The starting design is a 123-residue nanobody (VHH) that sits against a mostly helical surface of its target, a bacterial CHP02436-containing protein. All structures and changes in binding described here come from computation, not from measurement.

Target sequence: MERIDKIEFAEIVKNRTKKFVVDNIRLFRDLPKTEEARIIGRQLLRSSSSVGANYRAACRARSKAEFGAKLSIVVEEADESVFWMEIMIEAEIMHAEKINPLMAEGTEILKIVSAARRTTMEK

Starting design: QLQLQESGPGLVKPSETLSLTCTVSGGSISSGFYLWSWIRQPPGKGLEWIGHIQGGINTKYNPSLENRVTISVDTSKNQFSLKLSSVTAADTAVYYCARNRLTPSPYLDIDYRGQGTLVTVSS

Modelled complex:
């Protein structure tokens, strides 16, 4: 186990959140052609895209306070993304087998950015 | 469970290219969550990190080797590969493929490693 510096951490998470966005786009393409699947899918696309875009923006923050504020947005959007995927399973919009890997990834992103926000907000 | 298996020639001539493949079973190599790494151990020496690939796309290499190293992915076979060009006797080592995981307290942890394969550079 090696502690990594802030630049390495940011690069790893930027790549990870970008991949999360791409994977959610692929999921959207595989959704059923029903009105409810389209509506819920658009919500997930918006929130997951926000995760990637706002984490990238957070990495350009010029202060600790700005970074923390941007991270709060990422946390909210990651949590919302997990919520929409839960809805897709529970409403039987998509098979859990197709959703679970991506939902697990969203949950791990949420854990990582939540810990980073907590560390940033500490005095 | 997740398994990693190295394969490739055990003997390579000087100045040629060392080529190894790691086959991953029990998990997807395309996940953005993990880093897929190559490491090696020359006889009588410690482990040396060669490089990794994240999300099937994003590579980072050991600066001492970067001129000679390529890591790539074949997602259809769930494999990642190492090419090391212009080898010399100094490249004789046991080569391992591994999976790294980013933890919330920003460490890179090896959670799975292959058994290793000896590659000898010799005339």
């Amino acid at each position: 186990m090696e502690r990594i510096d802030k630049i390495e951490f940011a690069e790893i998470v930027k790549n990870r959140t970008k991949k999360f966005v791409v994977d959610n786009i692929r999921l959207f393409r595989d959704l059923p052609k029903t009105e409810e699947a389209r509506i819920i899918g658009r919500q997930l696309l918006r929130s997951s895209s926000s995760v990637g875009a706002n984490y990238r923006a957070a990495c350009r923050a010029r202060s600790k306070a700005e970074f923390g504020a941007k991270l709060s947005i990422v946390v909210e959007e990651a949590d919302e993304s997990v919520f929409w995927m839960e809805i897709m399973i529970e409403a039987e919009i998509m098979h859990a087998e197709k959703i679970n890997p991506l939902m697990a990834e969203g949950t791990e992103i949420l854990k990582i950015v939540s810990a980073a926000r907590r560390t940033t907000m500490e005095k | 469970q997740l398994q990693l298996q190295e394969s490739g020639p055990g003997l390579v001539k000087p100045s040629e290219t060392l080529s190894l493949t790691c086959t991953v079973s029990g998990g997807s190599i395309s996940s953005g969550f993990y880093l897929w790494s190559w490491i090696r151990q020359p006889p009588g020496k410690g482990l040396e990190w060669i490089g990794h690939i994240q999300g099937g796309i994003n590579t980072k290499y050991n600066p001492s080797l970067e001129n000679r190293v390529t890591i790539s992915v074949d997602t259809s076979k769930n494999q990642f590969s190492l090419k090391l060009s212009s080898v010399t006797a100094a490249d004789t080592a046991v080569y391992y493929c591994a999976r790294n995981r980013l933890t919330p307290s920003p460490y890179l942890d090896i959670d799975y490693r292959g058994q290793g394969t000896l590659v000898t550079v010799s005339s």

Residues are numbered sequentially along each chain, not by an antibody scheme. In the binder's CDR1 loop, Phe33 rests on target Arg16 and Leu35 on target Ile12. In CDR2, Gln54 hydrogen-bonds to target Asn15 and the Ile12 backbone, while Lys60 forms a salt bridge with target Glu8. CDR3 sets Leu102 against a hydrophobic patch of target Phe9, Ile12 and Ile112, and runs Pro106, Tyr107 and Leu108 along the target's N-terminal segment. Each round mutates the best design so far, called the reference, and is judged against it.

In round 1, introducing Y107R is predicted to improve binding greatly. Binder Tyr107 lies against target Met1, Glu2 and Arg3, whereas the arginine only grazes Glu2. The backbone of binder Gly32 gains a hydrogen bond to target Lys19, and binder Gln54 and Pro106 lose theirs to the target backbone. A positive charge may suit the acidic Glu2, but the contacts do not explain so large a gain. This variant becomes the reference.

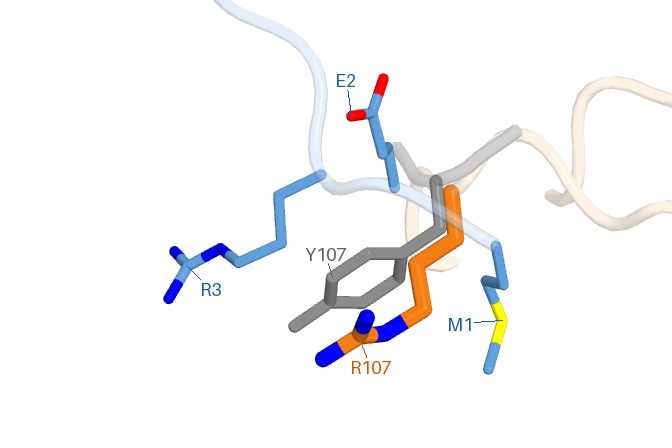
Y107R beside target Met1, Glu2 and Arg3, with the old side chain gray, the new one orange and target residues blue. Throughout, dashed lines are the polar contacts of just the one model drawn; the description keeps to bonds found in a majority of the models.

Round 2, G32R+R107I, likely gives a much poorer binder than the reference. No reliable bound arrangement emerges. The pair puts a long cation where binder Gly32 bonds to the positive target Lys19, and removes the charge near target Glu2. Either mutation could be responsible.

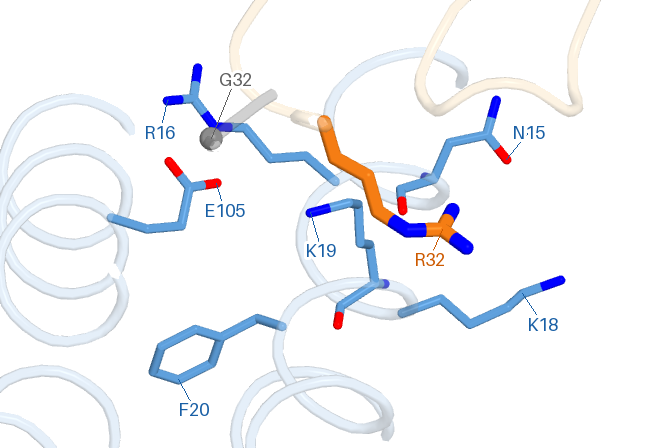
G32R overlaid on the earlier pose, near target Asn15, Arg16 and Lys19.

With S30D, the round 3 binder is expected to hold the target far less avidly. Binder Ser30 hydrogen-bonds through its backbone to target Lys19, but the aspartate hardly reaches that residue. Binder Gly32 also loses its bond to Lys19, and Phe33 its packing on target Asn15 and Lys19. Although the new charge complements lysine, the mutation appears to unseat CDR1.

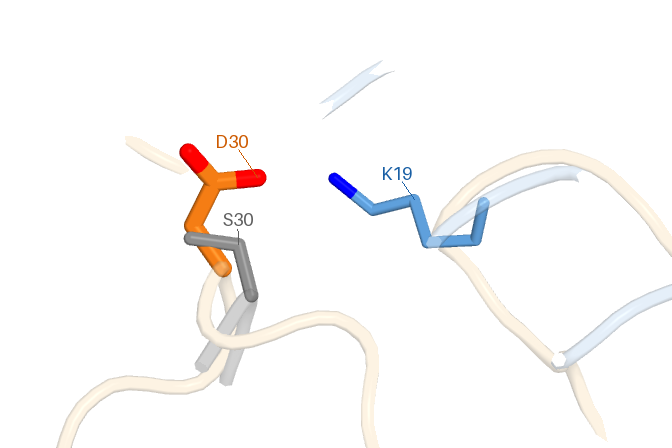
S30D beside target Lys19.

In round 4, L102K+D109N leaves predicted affinity severely compromised. The variant cannot be placed on the target with confidence. Binder Leu102 normally meets target Phe9, Ile12 and Ile112, where burying a lysine would probably be costly. Binder Asp109 has no stable target contact, but its replacement may also contribute.

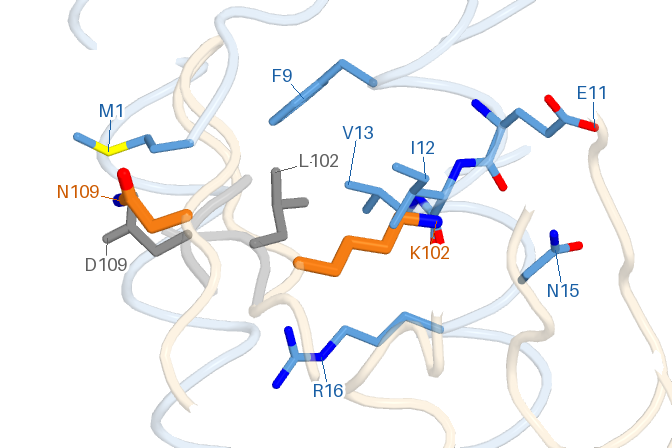
L102K+D109N overlaid on the earlier pose, near target Met1, Phe9 and Ile12.

In round 5, D109V strongly destabilizes the modelled complex. Unlike the aspartate, valine packs against target Met1, and binder Gln54 regains its bond to the target Ile12 backbone. However, binder Gly32 and Phe33 lose their hold on target Lys19, and Phe33 also leaves target Asn15. The added hydrophobic contact seems a poor exchange for these losses.

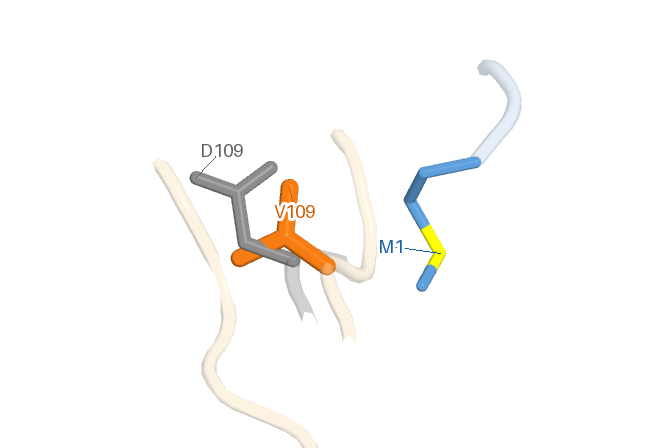
D109V beside target Met1.

R107L, in round 6, is likely very detrimental to binding. Binder Arg107 makes only a glancing contact with target Glu2, yet the leucine variant has no well-defined binding mode. Since tyrosine and leucine both fare much worse than arginine, this position may need charge or polarity more than hydrophobic packing.

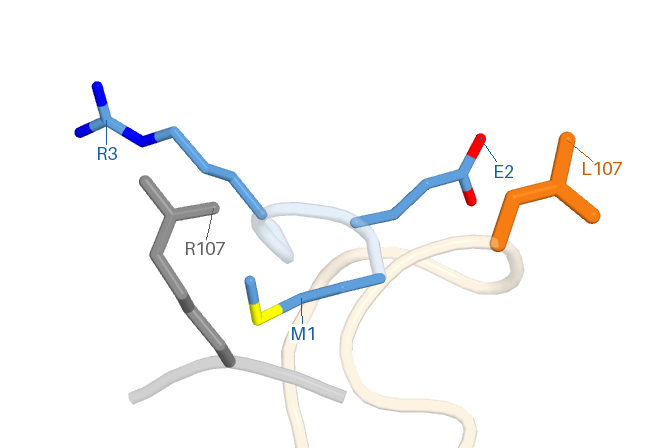
R107L overlaid on the earlier pose, near target Met1, Glu2 and Arg3.

When introduced in round 7, K60R sharply impairs predicted binding. The salt bridge from binder Lys60 to target Glu8 gives way to simple packing. New contacts appear, including binder Phe33 with target Glu105 and the binder Ser105 backbone with target Arg3, but CDR1 loses contacts with target Asn15 and Lys19. Arginine keeps the charge, so its larger, flatter end group may be what fits poorly.

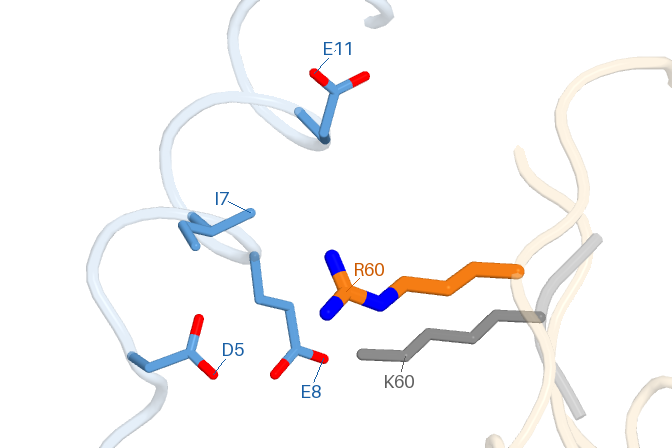
K60R among target Asp5, Ile7, Glu8 and Glu11.

Round 8, D109L, likely yields a far weaker binder. Leucine brushes target Met1, where the aspartate has no lasting contact. Binder Gly32 again loses its bond to target Lys19, and Phe33 its packing on target Asn15. Together with the valine result, this suggests that Asp109 helps indirectly, perhaps by shaping CDR3.

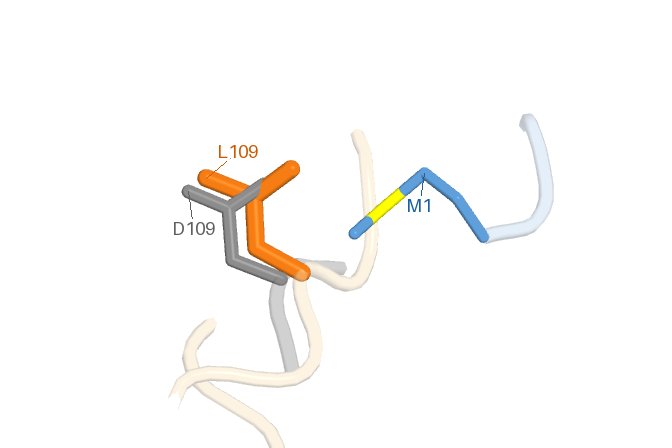
D109L beside target Met1.

The round 9 binder, carrying F33H+L35Y, is predicted to bind much less avidly. Its position on the target is uncertain. In the reference, binder Phe33 spreads across target Asn15, Arg16 and Lys19, and Leu35 meets target Ile12. Histidine offers less nonpolar surface and tyrosine may crowd Ile12, but their effects cannot be separated.

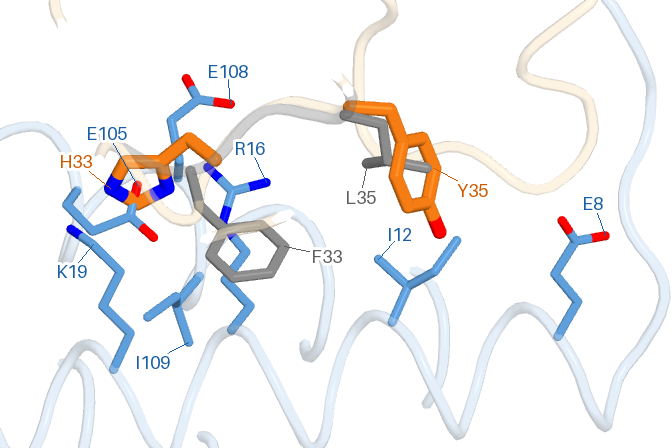
F33H+L35Y overlaid on the earlier pose, near target Ile12, Arg16 and Lys19.

For P104W+L108H, in round 10, computed affinity is heavily compromised. No dependable complex is found. Binder Pro104 ordinarily rests on target Lys111 and Ile112, while Leu108 contacts target Ile4 and Ile12 and pairs its backbone with that of target Glu2. A bulky ring at the first site or a polar one at the second could disrupt this fit.

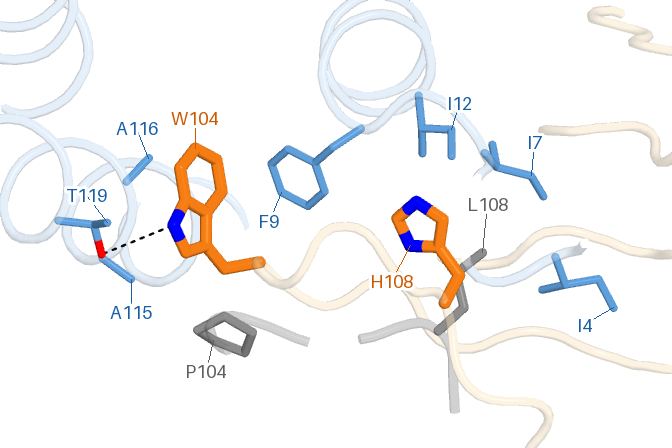
P104W+L108H with target Ile4, Phe9, Ile12 and Ala115.

In round 11, L108K+D109Y is expected to destabilize the complex greatly. The variant has no trustworthy pose from which to read contacts. Lysine brings a charge to the site where binder Leu108 meets target Ile4 and Ile12, a plausible penalty. Replacing binder Asp109 is already costly by itself in rounds 5 and 8, however, so the lysine cannot be singled out.

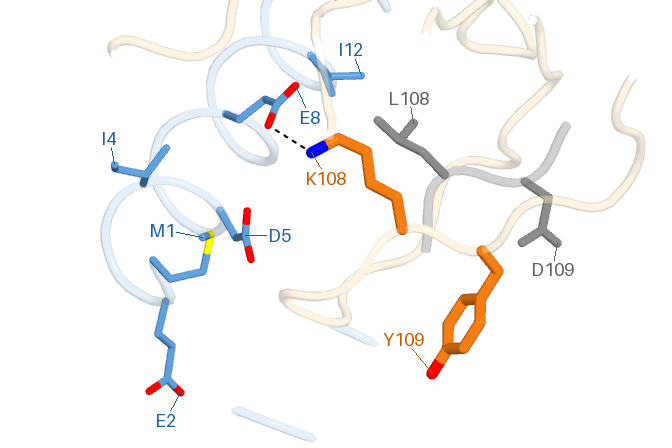
L108K+D109Y with target Met1, Glu2, Ile4 and Ile12.

K60Y+D109W, in round 12, is likely to be highly detrimental to binding. The bound geometry is unresolved. Tyrosine cannot reproduce the salt bridge between binder Lys60 and target Glu8, and tryptophan again removes binder Asp109, so both mutations may play a part.

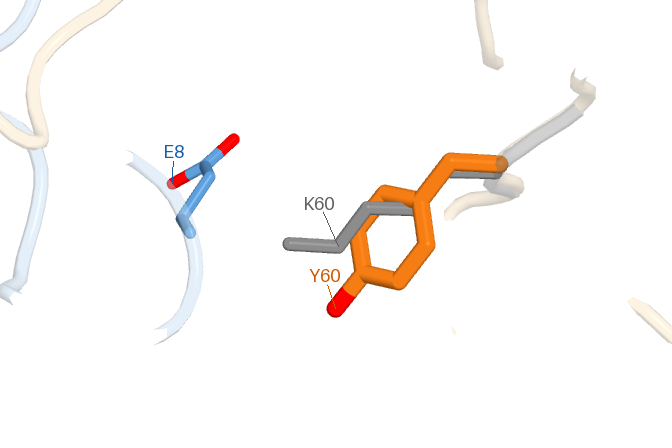
K60Y overlaid on the earlier pose, near target Glu8.

Introducing Q54E in round 13 severely impairs modelled binding. Binder Gln54 packs against and hydrogen-bonds to target Asn15, whereas the glutamate variant finds no convincing placement. Glutamate has nearly the same shape, so the likely cause is the loss of the amide hydrogen-bond donor or the cost of placing a negative charge in the interface.

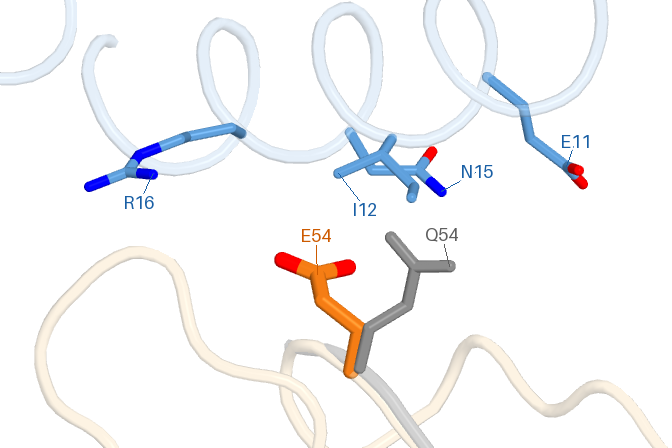
Q54E overlaid on the earlier pose, near target Glu11, Ile12, Asn15 and Arg16.

Round 14, P106V, likely produces a much poorer binder. Binder Pro106 nestles against target Ile4 and Phe9, and with valine the complex is no longer reliably defined. Valine lacks the ring that constrains the backbone and branches close to the main chain, so it may disturb the loop without reaching far enough to gain other packing.

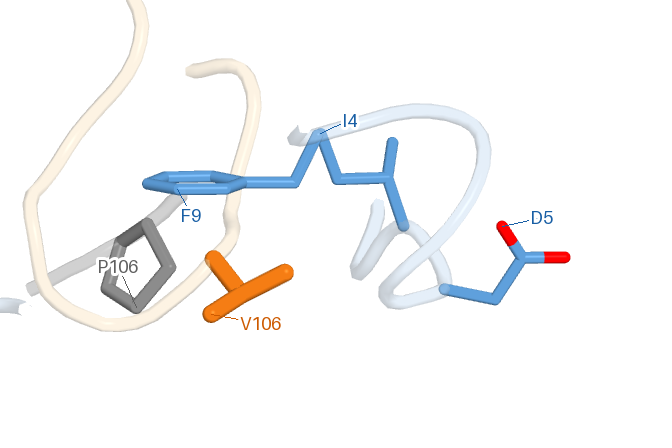
P106V beside target Ile4, Asp5 and Phe9.

With L35K+P106N, the round 15 binder is expected to bind far less avidly. No clear binding mode results. Both mutations put polar groups at nonpolar contacts, those of binder Leu35 with target Ile12 and of binder Pro106 with target Ile4 and Phe9, and either could account for the loss. The reference still carries Y107R alone.

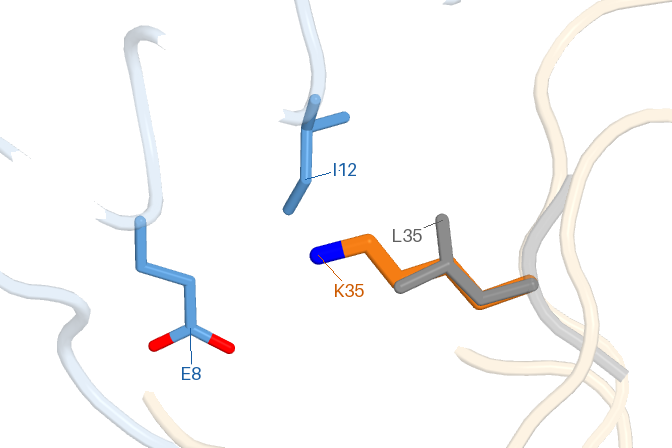
L35K overlaid on the earlier pose, near target Glu8 and Ile12.

For F33Y+P106L, in round 16, predicted affinity is improved. Binder Tyr33 keeps the ring's contacts with target Arg16 and Lys19, leaves Asn15, and extends to Phe20, Asp23 and Glu105. It also hydrogen-bonds to Asp23, which a phenylalanine side chain cannot do. Binder Leu106 retains target Phe9 and trades Ile4 for Ile112 and Ala115, perhaps reaching hydrophobic surface that the shorter valine cannot.

Elsewhere, binder His52 gains a hydrogen bond to target Glu8, Gln54 one to the target Ile12 backbone, and Lys60 a salt bridge with target Asp5. Binder Gly32 loses its bond to target Lys19, and Asn58 its packing on target Asn15. Neither mutation is tested alone, so the gain belongs to the pair, and both enter the reference.

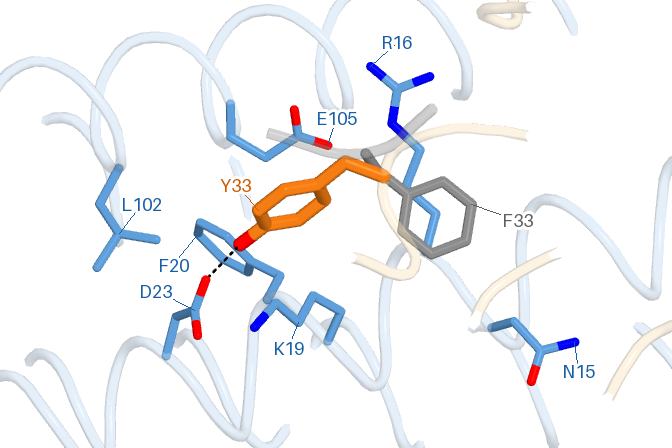
F33Y among target Arg16, Lys19, Phe20, Asp23 and Glu105.

In round 17, G32S stabilizes the modelled complex. Binder Gly32 only skims target Asn15, Arg16 and Lys19, whereas serine packs against Asn15 and Lys19. Neighbouring binder Ser31 now meets Lys19 too. A small polar side chain seems to fill the space beside these polar residues without crowding them, and the mutation is kept.

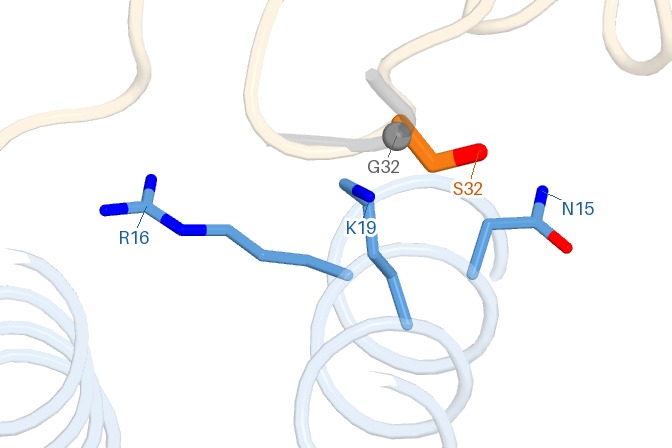
G32S beside target Asn15, Arg16 and Lys19.

The best design overall carries G32S+F33Y+P106L+Y107R. It has a confidently modelled interface and is predicted to bind far better than the starting design.

Final design: QLQLQESGPGLVKPSETLSLTCTVSGGSISSSYYLWSWIRQPPGKGLEWIGHIQGGINTKYNPSLENRVTISVDTSKNQFSLKLSSVTAADTAVYYCARNRLTPSLRLDIDYRGQGTLVTVSS

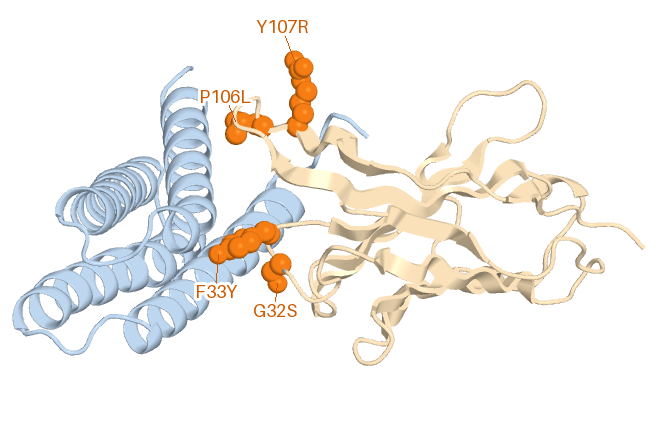
The whole final complex, with the target pale blue, the binder pale orange and side chains that differ from the start as orange spheres.

The predictions favor a binder that covers the target's hydrophobic surface around Ile4, Phe9, Ile12 and Ile112 with nonpolar side chains, here binder Leu35, Leu102, Pro104, Leu106 and Leu108. Along the target helix from Asn15 to Asp23, they favor a small polar residue at binder position 32, a neutral amide at 54 and a hydrogen-bonding aromatic at 33, though Tyr33 and Leu106 are supported only as a pair. Near the target's acidic Glu2, Asp5 and Glu8, they prefer arginine at binder position 107 and specifically lysine at 60. Binder Asp109 is worth keeping despite its lack of a stable contact.

The changes to avoid in the binder are acidic residues at 30 or 54, valine at 106 and hydrophobic replacements at 107 or 109. Charged or polar groups facing the hydrophobic surface also look unfavorable, although that evidence comes only from paired mutations. New contacts elsewhere are not predicted to pay off when binder residue 33 loses its packing along the helix and CDR1 slips from target Lys19.